Engineer: The target is a PilZ domain-containing protein from Streptomyces: MTHSNLREPSTGNTASGGPVQAGPGRAIPATDASGGKALLNPEMAARPFDFRGHGVFEREVTLPGSRGAGTMVLASITEFSPVTDDPIMGSAIVTLHSVAPQSGGTVKVRMEVRWPEDLSVRVQFMYFL

The starting binder is: SKKEKKMKKFIEELKKMPKQGKVVVYFPKNVKVKLKFSDEELKEAIVSVFEGQGIEVKIIETEQ

Folding the sequences together gives this model.
Amino acid sequence: MTHSNLREPSTGNTASGGPVQAGPGRAIPATDASGGKALLNPEMAARPFDFRGHGVFEREVTLPGSRGAGTMVLASITEFSPVTDDPIMGSAIVTLHSVAPQSGGTVKVRMEVRWPEDLSVRVQFMYFL
Amino acid sequence: SKKEKKMKKFIEELKKMPKQGKVVVYFPKNVKVKLKFSDEELKEAIVSVFEGQGIEVKIIETEQ
């Protein structure tokens, strides 16, 4: 099966069973972690993660250098082609419902992909270190 | 000033964020962005950038 003609949001043929770590992201230098409180200069990290799914589903990934449950996190979601690595603005509604950093340094994310089959999505996390 | 440069950089990174729609923000109740930005300054910057792009922002605070 060739993948070259599957640029639209449809059945993907890449068996990506979990989060896909992006390469080294743009990491803003870590802030001083004094006193155990979130004493943060506005130093941020940006980490994309790739998922597959449809309907409403949840995933959990590690946010390196995050402050656990006290992390301020922004998240956005984009459908993308795993073949070209380009974003796709297709017919599927793709949205985020919730982002919940965890005490162990992970983040839970609830996504929605309104499509009858799995699509590839990329969640960009931006967070204070 | 140093604070203004950091705020501009933060805003630039927000603008670069890939997005198709709503941005969800988890804003911890007791997280202090000490010495540089108040919670209000951060929230205003976030809302202003994304509303200026026509992007809905959902801010989740920790008491939920």

Analyst: All structures and binding outcomes here are computed predictions, not measurements.

Engineer: The first step puts threonine in place of the binder's Val33, a loop residue resting against target Phe128. What happens?

Analyst: Predicted binding is improved, and this becomes the baseline. Thr33 still meets Phe128, while binder Lys34 gains contact with target Glu43 and binder Leu14 leaves target Leu74. These contacts offer no clear explanation for the gain.

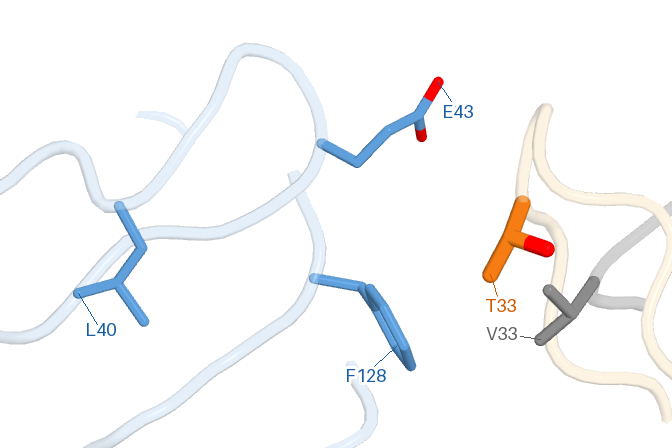
Threonine (orange) in place of binder Val33 (gray), with target Leu40, Glu43 and Phe128 in blue. Each close-up shows one of several predicted models, with close polar atoms joined by dashes; only those that persist from model to model count as bonds in the text.

Engineer: What about phenylalanine in place of Met17, in the binder loop lying over target Leu74, Ala75, Ser76, Gln124 and Met126?

Analyst: Predicted binding is essentially unchanged, so the baseline stays. The ring keeps those neighbours and adds target Phe125, but binder Pro18 loses its backbone hydrogen bond to Ser76. The gain and loss may cancel.

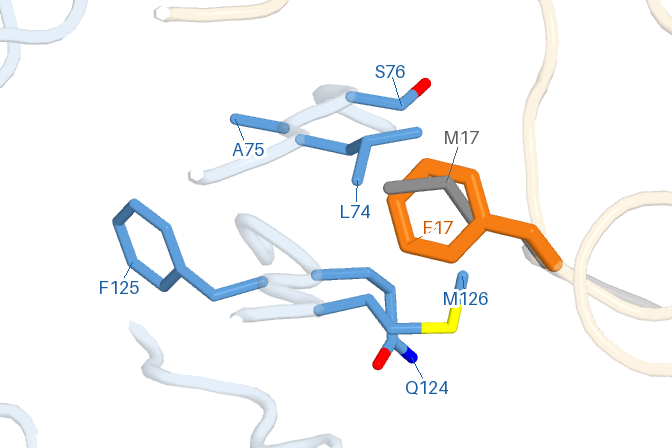
Phenylalanine in place of Met17, with target Leu74, Ser76, Phe125 and Met126.

Engineer: Now take tyrosine in place of both Gln20 and Val24, and tryptophan in place of Tyr26. Loop residue Gln20 touches target Thr78 and bonds to the backbone of Glu79 and Ile88. In the binder's first strand, Val24 touches target Leu96 and Val99, while Tyr26 touches target Pro101 and bonds to Ala69's backbone.

Analyst: The modelled interaction gets much weaker, and all three are dropped. The binder shifts, losing those hydrogen bonds and others to target Ser76, Leu96 and His97, though its strand stays paired with target Val73 and Ala75. The larger rings may fit poorly, but no single one can be blamed.

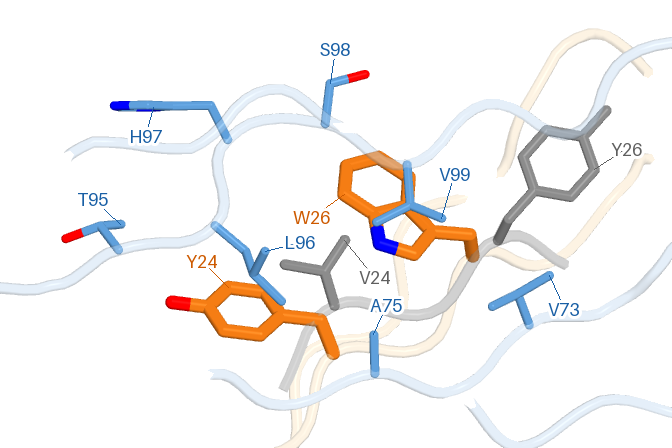
Tryptophan in place of Tyr26 and tyrosine in place of Val24, with target Val73, Ala75, Leu96 and Val99.

Engineer: And asparagine in place of that same Tyr26, with glutamate in place of Ser48, which sits in the binder's second helix without a stable target contact?

Analyst: Predicted affinity is about the same, and neither is kept. Asn26 bonds to the target backbone at Thr71 instead of Ala69, retaining the Val73 pairing and Pro101 contact, so the ring seems dispensable. Glu48 finds no lasting partner.

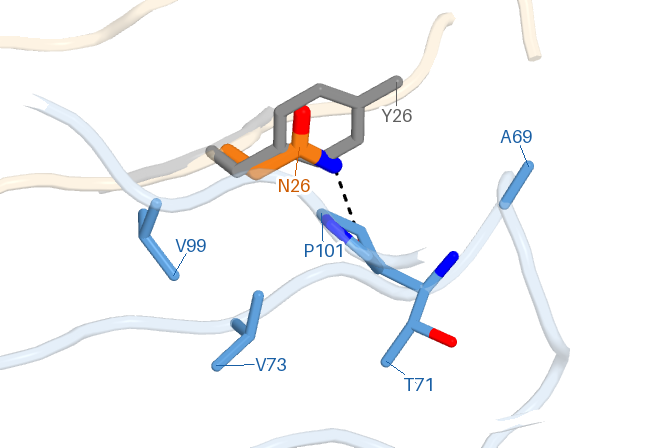
Asparagine in place of Tyr26, with target Ala69, Thr71, Val73 and Pro101.

Engineer: Suppose phenylalanine in place of Met17 comes with glutamate in place of Lys9, a first-helix residue that grazes target Leu40 and Asn41.

Analyst: The pair leaves predicted binding unchanged and is set aside. Glu9 has no steady contact, and Phe17 again reaches target Phe125 while binder Pro18 loses its bond to target Ser76, perhaps another even trade.

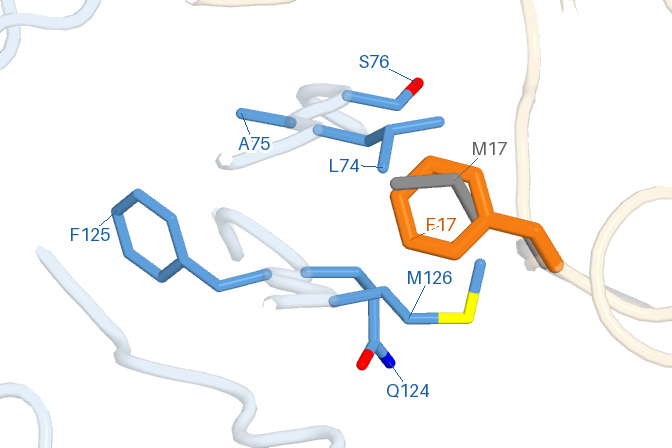
Phenylalanine in place of Met17, with target Ser76, Gln124, Phe125 and Met126.

Engineer: How about phenylalanine in place of Glu13, with isoleucine in place of both Val25 and Phe27? Glu13, in the first helix, brushes target Met126. The two strand residues rest on target Leu74 and Met72, respectively.

Analyst: This is a far poorer predicted binder, so the baseline holds. The prediction cannot place it reliably on the target, which leaves no contacts to interpret and no way to single out a substitution.

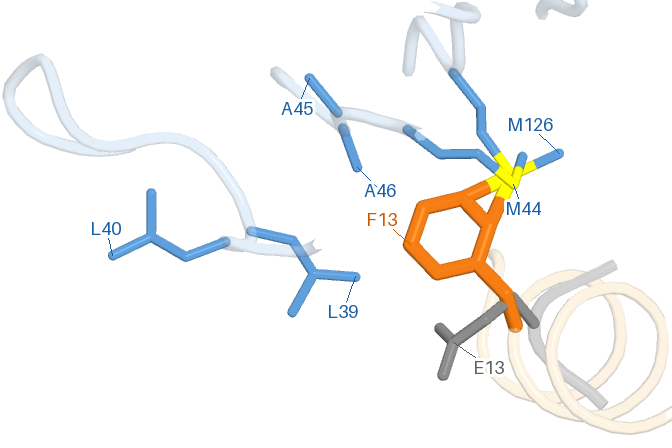
Phenylalanine in place of Glu13, with target Leu40, Met44 and Met126.

Engineer: Binder loop residue Lys22 hydrogen-bonds to the backbone of target Leu96. What does aspartate in place of Lys22 do?

Analyst: It is expected to reduce affinity, and lysine stays. Asp22 loses the bond and only skims target Ala75 and Ser76. A likely contributor is that a short carboxylate cannot donate a hydrogen bond to a backbone carbonyl.

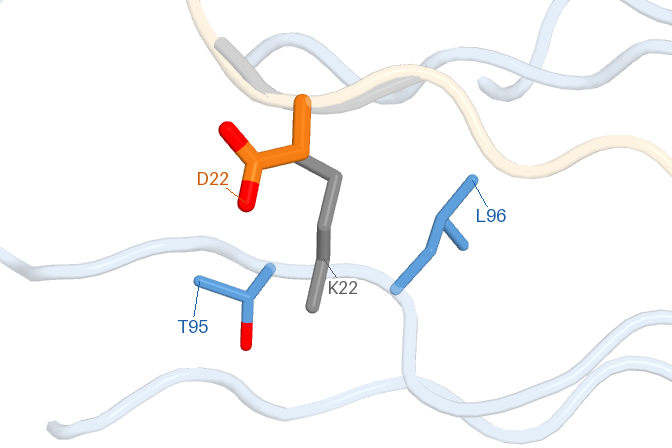
Aspartate in place of Lys22, with target Thr95 and Leu96.

Engineer: Next is serine in place of both Lys32 and Lys34. In this binder loop, Lys32 just reaches target Arg67, and Lys34 lies against target Glu43.

Analyst: Predicted affinity hardly moves, so both lysines remain. Ser32 has no stable contact, while Ser34 hydrogen-bonds to Arg67, and binder Leu35 takes over from Val31 against target Phe128. The loop appears able to exchange contacts at little cost.

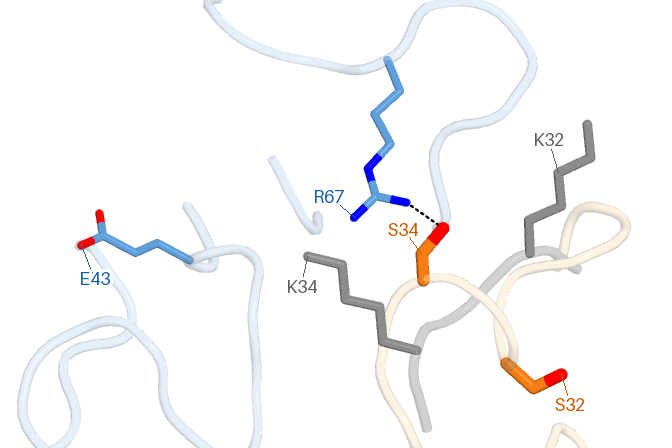
Serine in place of Lys32 and Lys34, with target Glu43 and Arg67.

Engineer: What about histidine in place of Lys22, the residue bonded to target Leu96?

Analyst: Predicted affinity is lower, and it is not adopted. His22 keeps a bond to the Leu96 backbone and adds contact with target Thr95, so the contacts don't explain the loss. That bond alone is apparently not enough.

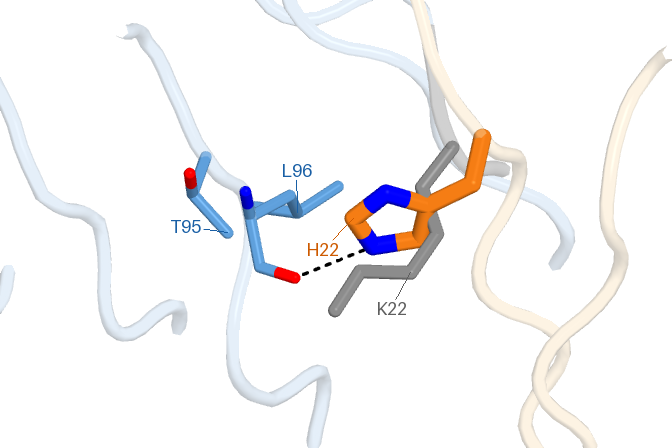
Histidine in place of Lys22, with target Thr95 and Leu96.

Engineer: This step pairs leucine in place of Glu13, at the edge of target Met126, with asparagine in place of Tyr26, which meets target Ala69, Val73 and Pro101.

Analyst: The modelled interaction gets stronger, and both enter the baseline. Leu13 settles against target Leu40, Asn41 and Met44, Asn26 bonds to target Thr71's backbone, and binder Lys6 forms a salt bridge with target Glu43. The backbone bond to target Ser76 passes from binder Pro18 to Lys22. Leucine plausibly suits its largely nonpolar patch, but this step doesn't separate the two substitutions.

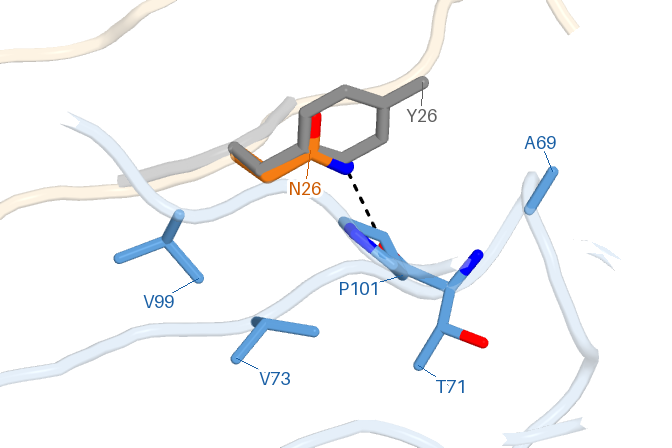
Asparagine in place of Tyr26, with target Ala69, Thr71, Val73 and Pro101.

Engineer: Then glutamate in place of Lys6 and asparagine in place of Lys22? The first-helix lysine pairs with target Glu43, and the loop lysine bonds to target Ser76 and Leu96.

Analyst: Predicted binding is unchanged, as is the baseline. The salt bridge goes, but Asn22 still bonds to Leu96, binder Pro18 regains Ser76, and binder Gln20 bonds to the target backbone at Ile77 and Glu79. Those gains may compensate, or the salt bridge may matter little.

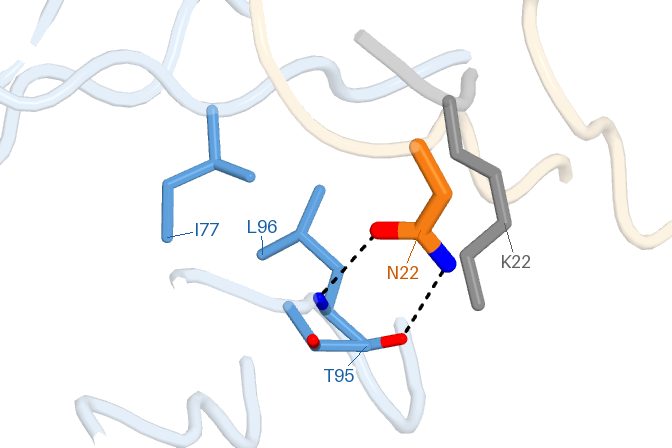
Asparagine in place of Lys22, with target Ile77, Thr95 and Leu96.

Engineer: What follows from lysine in place of Leu13, which touches target Leu40, Asn41 and Met44?

Analyst: The modelled interaction is about as strong, and leucine stays. Of those neighbours, Lys13 keeps only Met44, and binder Lys6 loses its salt bridge. Lysine's hydrocarbon stem may partly stand in for leucine.

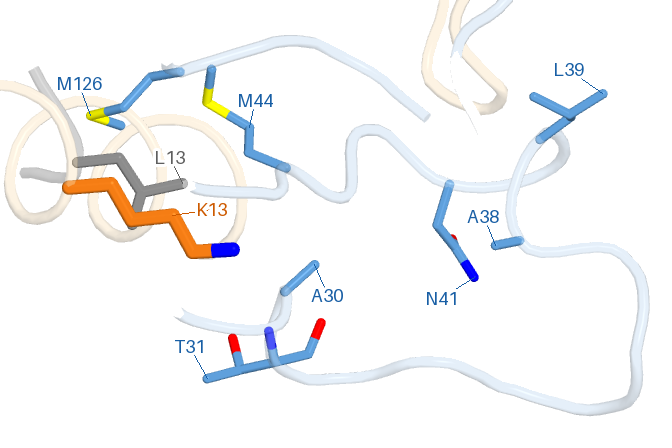
Lysine in place of Leu13, with target Asn41, Met44 and Met126.

Engineer: And glutamate in place of that Leu13, together with phenylalanine in place of Met17, which now touches target Leu74, Ala75 and Met126?

Analyst: There is no real change in predicted affinity, so neither carries forward. Glu13 touches only target Leu40, while Phe17 adds target Ser76, Gln124 and Phe125. Wider packing by the ring may offset reduced packing at the helix.

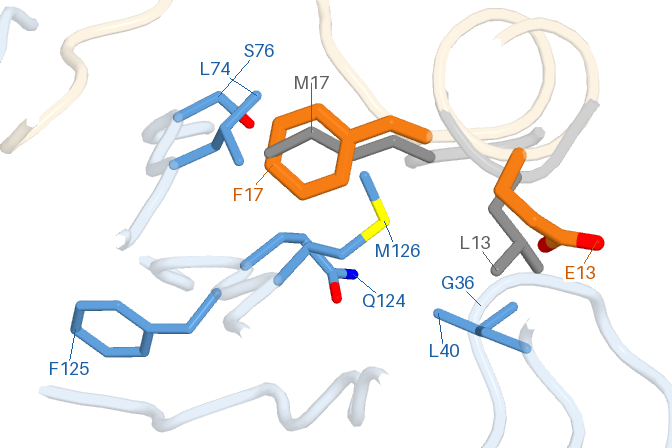
Phenylalanine in place of Met17 and glutamate in place of Leu13, with target Leu40, Leu74, Phe125 and Met126.

Engineer: What does tyrosine in place of Val24 do alone? The valine pairs backbone to backbone with target Ala75 and sits against Leu96 and Val99.

Analyst: Predicted binding is reduced, so valine remains. The pairing survives, but the ring leaves Leu96 to lie on target Ser98 and Val99, and binder Lys6 loses its salt bridge. A compact, strand-favoring valine probably fits this spot better.

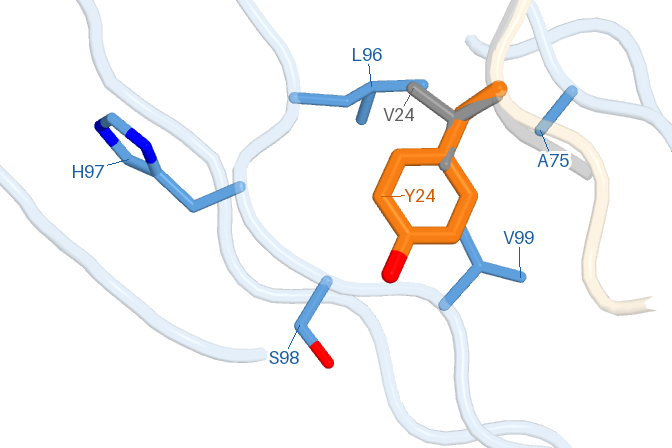
Tyrosine in place of Val24, with target Ala75, Leu96, Ser98 and Val99.

Engineer: How about histidine in place of Asn26, which bonds to target Thr71 and Val73 and touches Pro101?

Analyst: It is a comparable predicted binder, and the baseline keeps asparagine. His26 bonds to the backbone of target Val99 instead of Thr71 and holds the other contacts. The nearby target backbone seems to offer alternative partners for polar side chains.

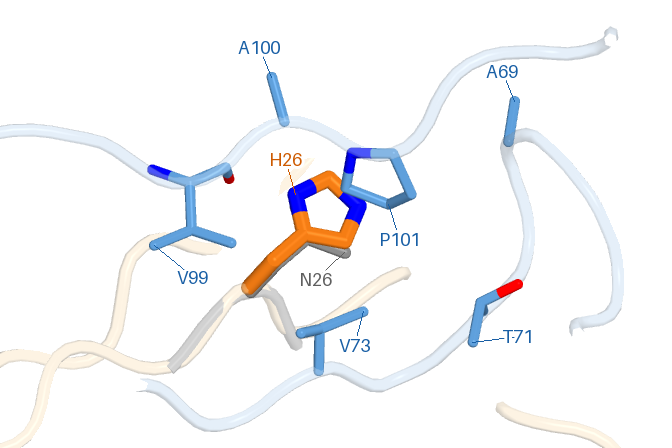
Histidine in place of Asn26, with target Thr71, Val73, Val99 and Pro101.

Engineer: Consider tyrosine in place of Phe10, proline in place of Leu13 and arginine in place of Lys22. First-helix Phe10 touches target Met44, Met72 and Phe128, Leu13 covers the target's Leu40 patch, and Lys22 bonds to target Ser76 and Leu96.

Analyst: Predicted affinity is far lower, and the set is discarded. The binder moves, and none of the new residues holds a steady contact. Proline may disrupt the helix, and tyrosine's hydroxyl may be costly to bury, but their effects can't be separated from each other or from arginine's.

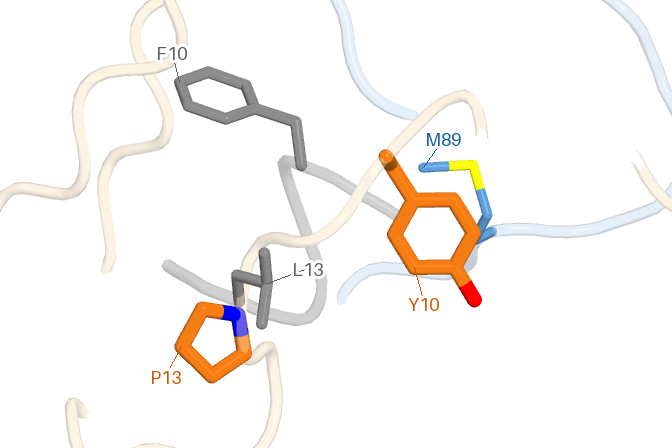
Tyrosine in place of Phe10 and proline in place of Leu13, with target Met89 and the old binder overlaid on the new pose.

Engineer: Now take phenylalanine in place of both Met17 and Val31, plus asparagine in place of Gln64. All are in binder loops: Met17 on target Leu74, Ala75 and Met126, Val31 on target Phe128, and Gln64 on target Gly70.

Analyst: Together they are expected to enhance affinity, and they join the baseline. Phe17 adds target Ser76, Gln124 and Phe125, Phe31 spans target Arg67, Met72 and Phe128, and Asn64 scarcely reaches Gly70. Since Phe17 brought no gain earlier, Phe31's broader packing is a plausible cause, though it is never isolated.

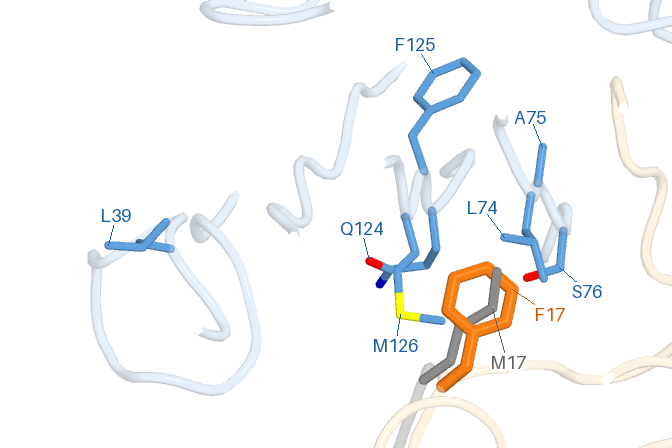
Phenylalanine in place of Met17, with target Leu74, Ser76, Phe125 and Met126.

Engineer: What about arginine in place of Lys6, leucine in place of Phe17 and aspartate in place of Asn64? Lys6 and Asn64 only brush target Glu43 and Gly70, respectively, while Phe17 spans the target strands around Leu74 and Met126.

Analyst: The modelled interaction gets weaker, so none is kept. Arg6 and Asp64 lack stable contacts, and Leu17 retains only target Gln124 and Met126, while binder Leu13 and Leu14 both leave Met126. Poorer coverage of this patch is a likely reason, although the other substitutions may contribute.

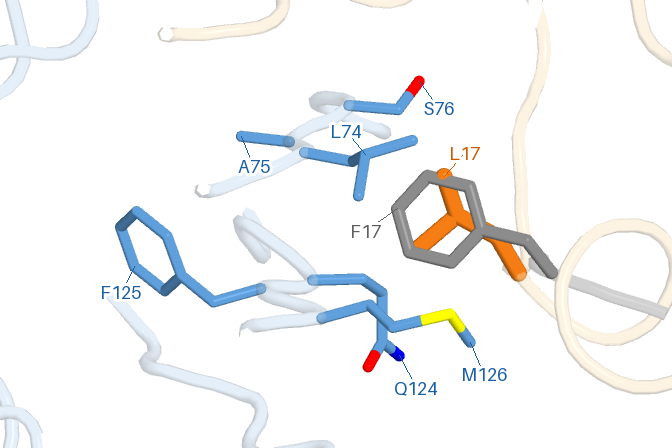
Leucine in place of Phe17, with target Leu74, Ser76, Gln124 and Met126.

Engineer: Which design is best overall?

Analyst: The current baseline, a far better predicted binder than the start. It carries Leu13, Phe17, Asn26, Phe31, Thr33 and Asn64: SKKEKKMKKFIELLKKFPKQGKVVVNFPKNFKTKLKFSDEELKEAIVSVFEGQGIEVKIIETEN

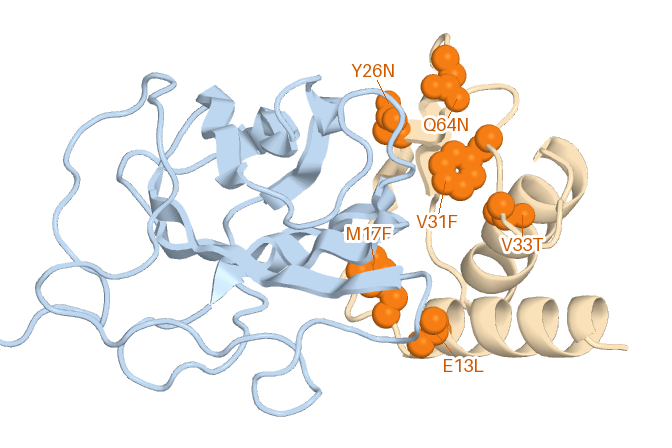
The final complex, with the target pale blue, the binder pale orange and side chains that differ from the start as orange spheres.

Engineer: So what does this target want from a binder?

Analyst: The predictions favor a binder strand paired with target Val73 and Ala75, flanked by nonpolar side chains. On the binder, that means compact valine at 24 and a hydrogen-bonding residue at 26, where asparagine, tyrosine and histidine all serve. Binder Val23, Val25 and Phe50 cover target Leu74, while binder Phe27 and Pro28 cover target Met72.

They also favor a design with phenylalanines at binder positions 10 and 31 around target Phe128, and another at 17 over target Leu74 and Met126, though methionine does comparably there. Threonine is preferred to valine at 33, and 13 accepts leucine or lysine. Lysine at 22 reaches the target's Leu96 backbone, with asparagine a possible alternative.

The predictions disfavor tyrosine at 24 and aspartate or histidine at 22. Proline in the first helix, leucine at 17 and several simultaneous changes to the pairing strand also look risky, but that evidence comes only from combined substitutions.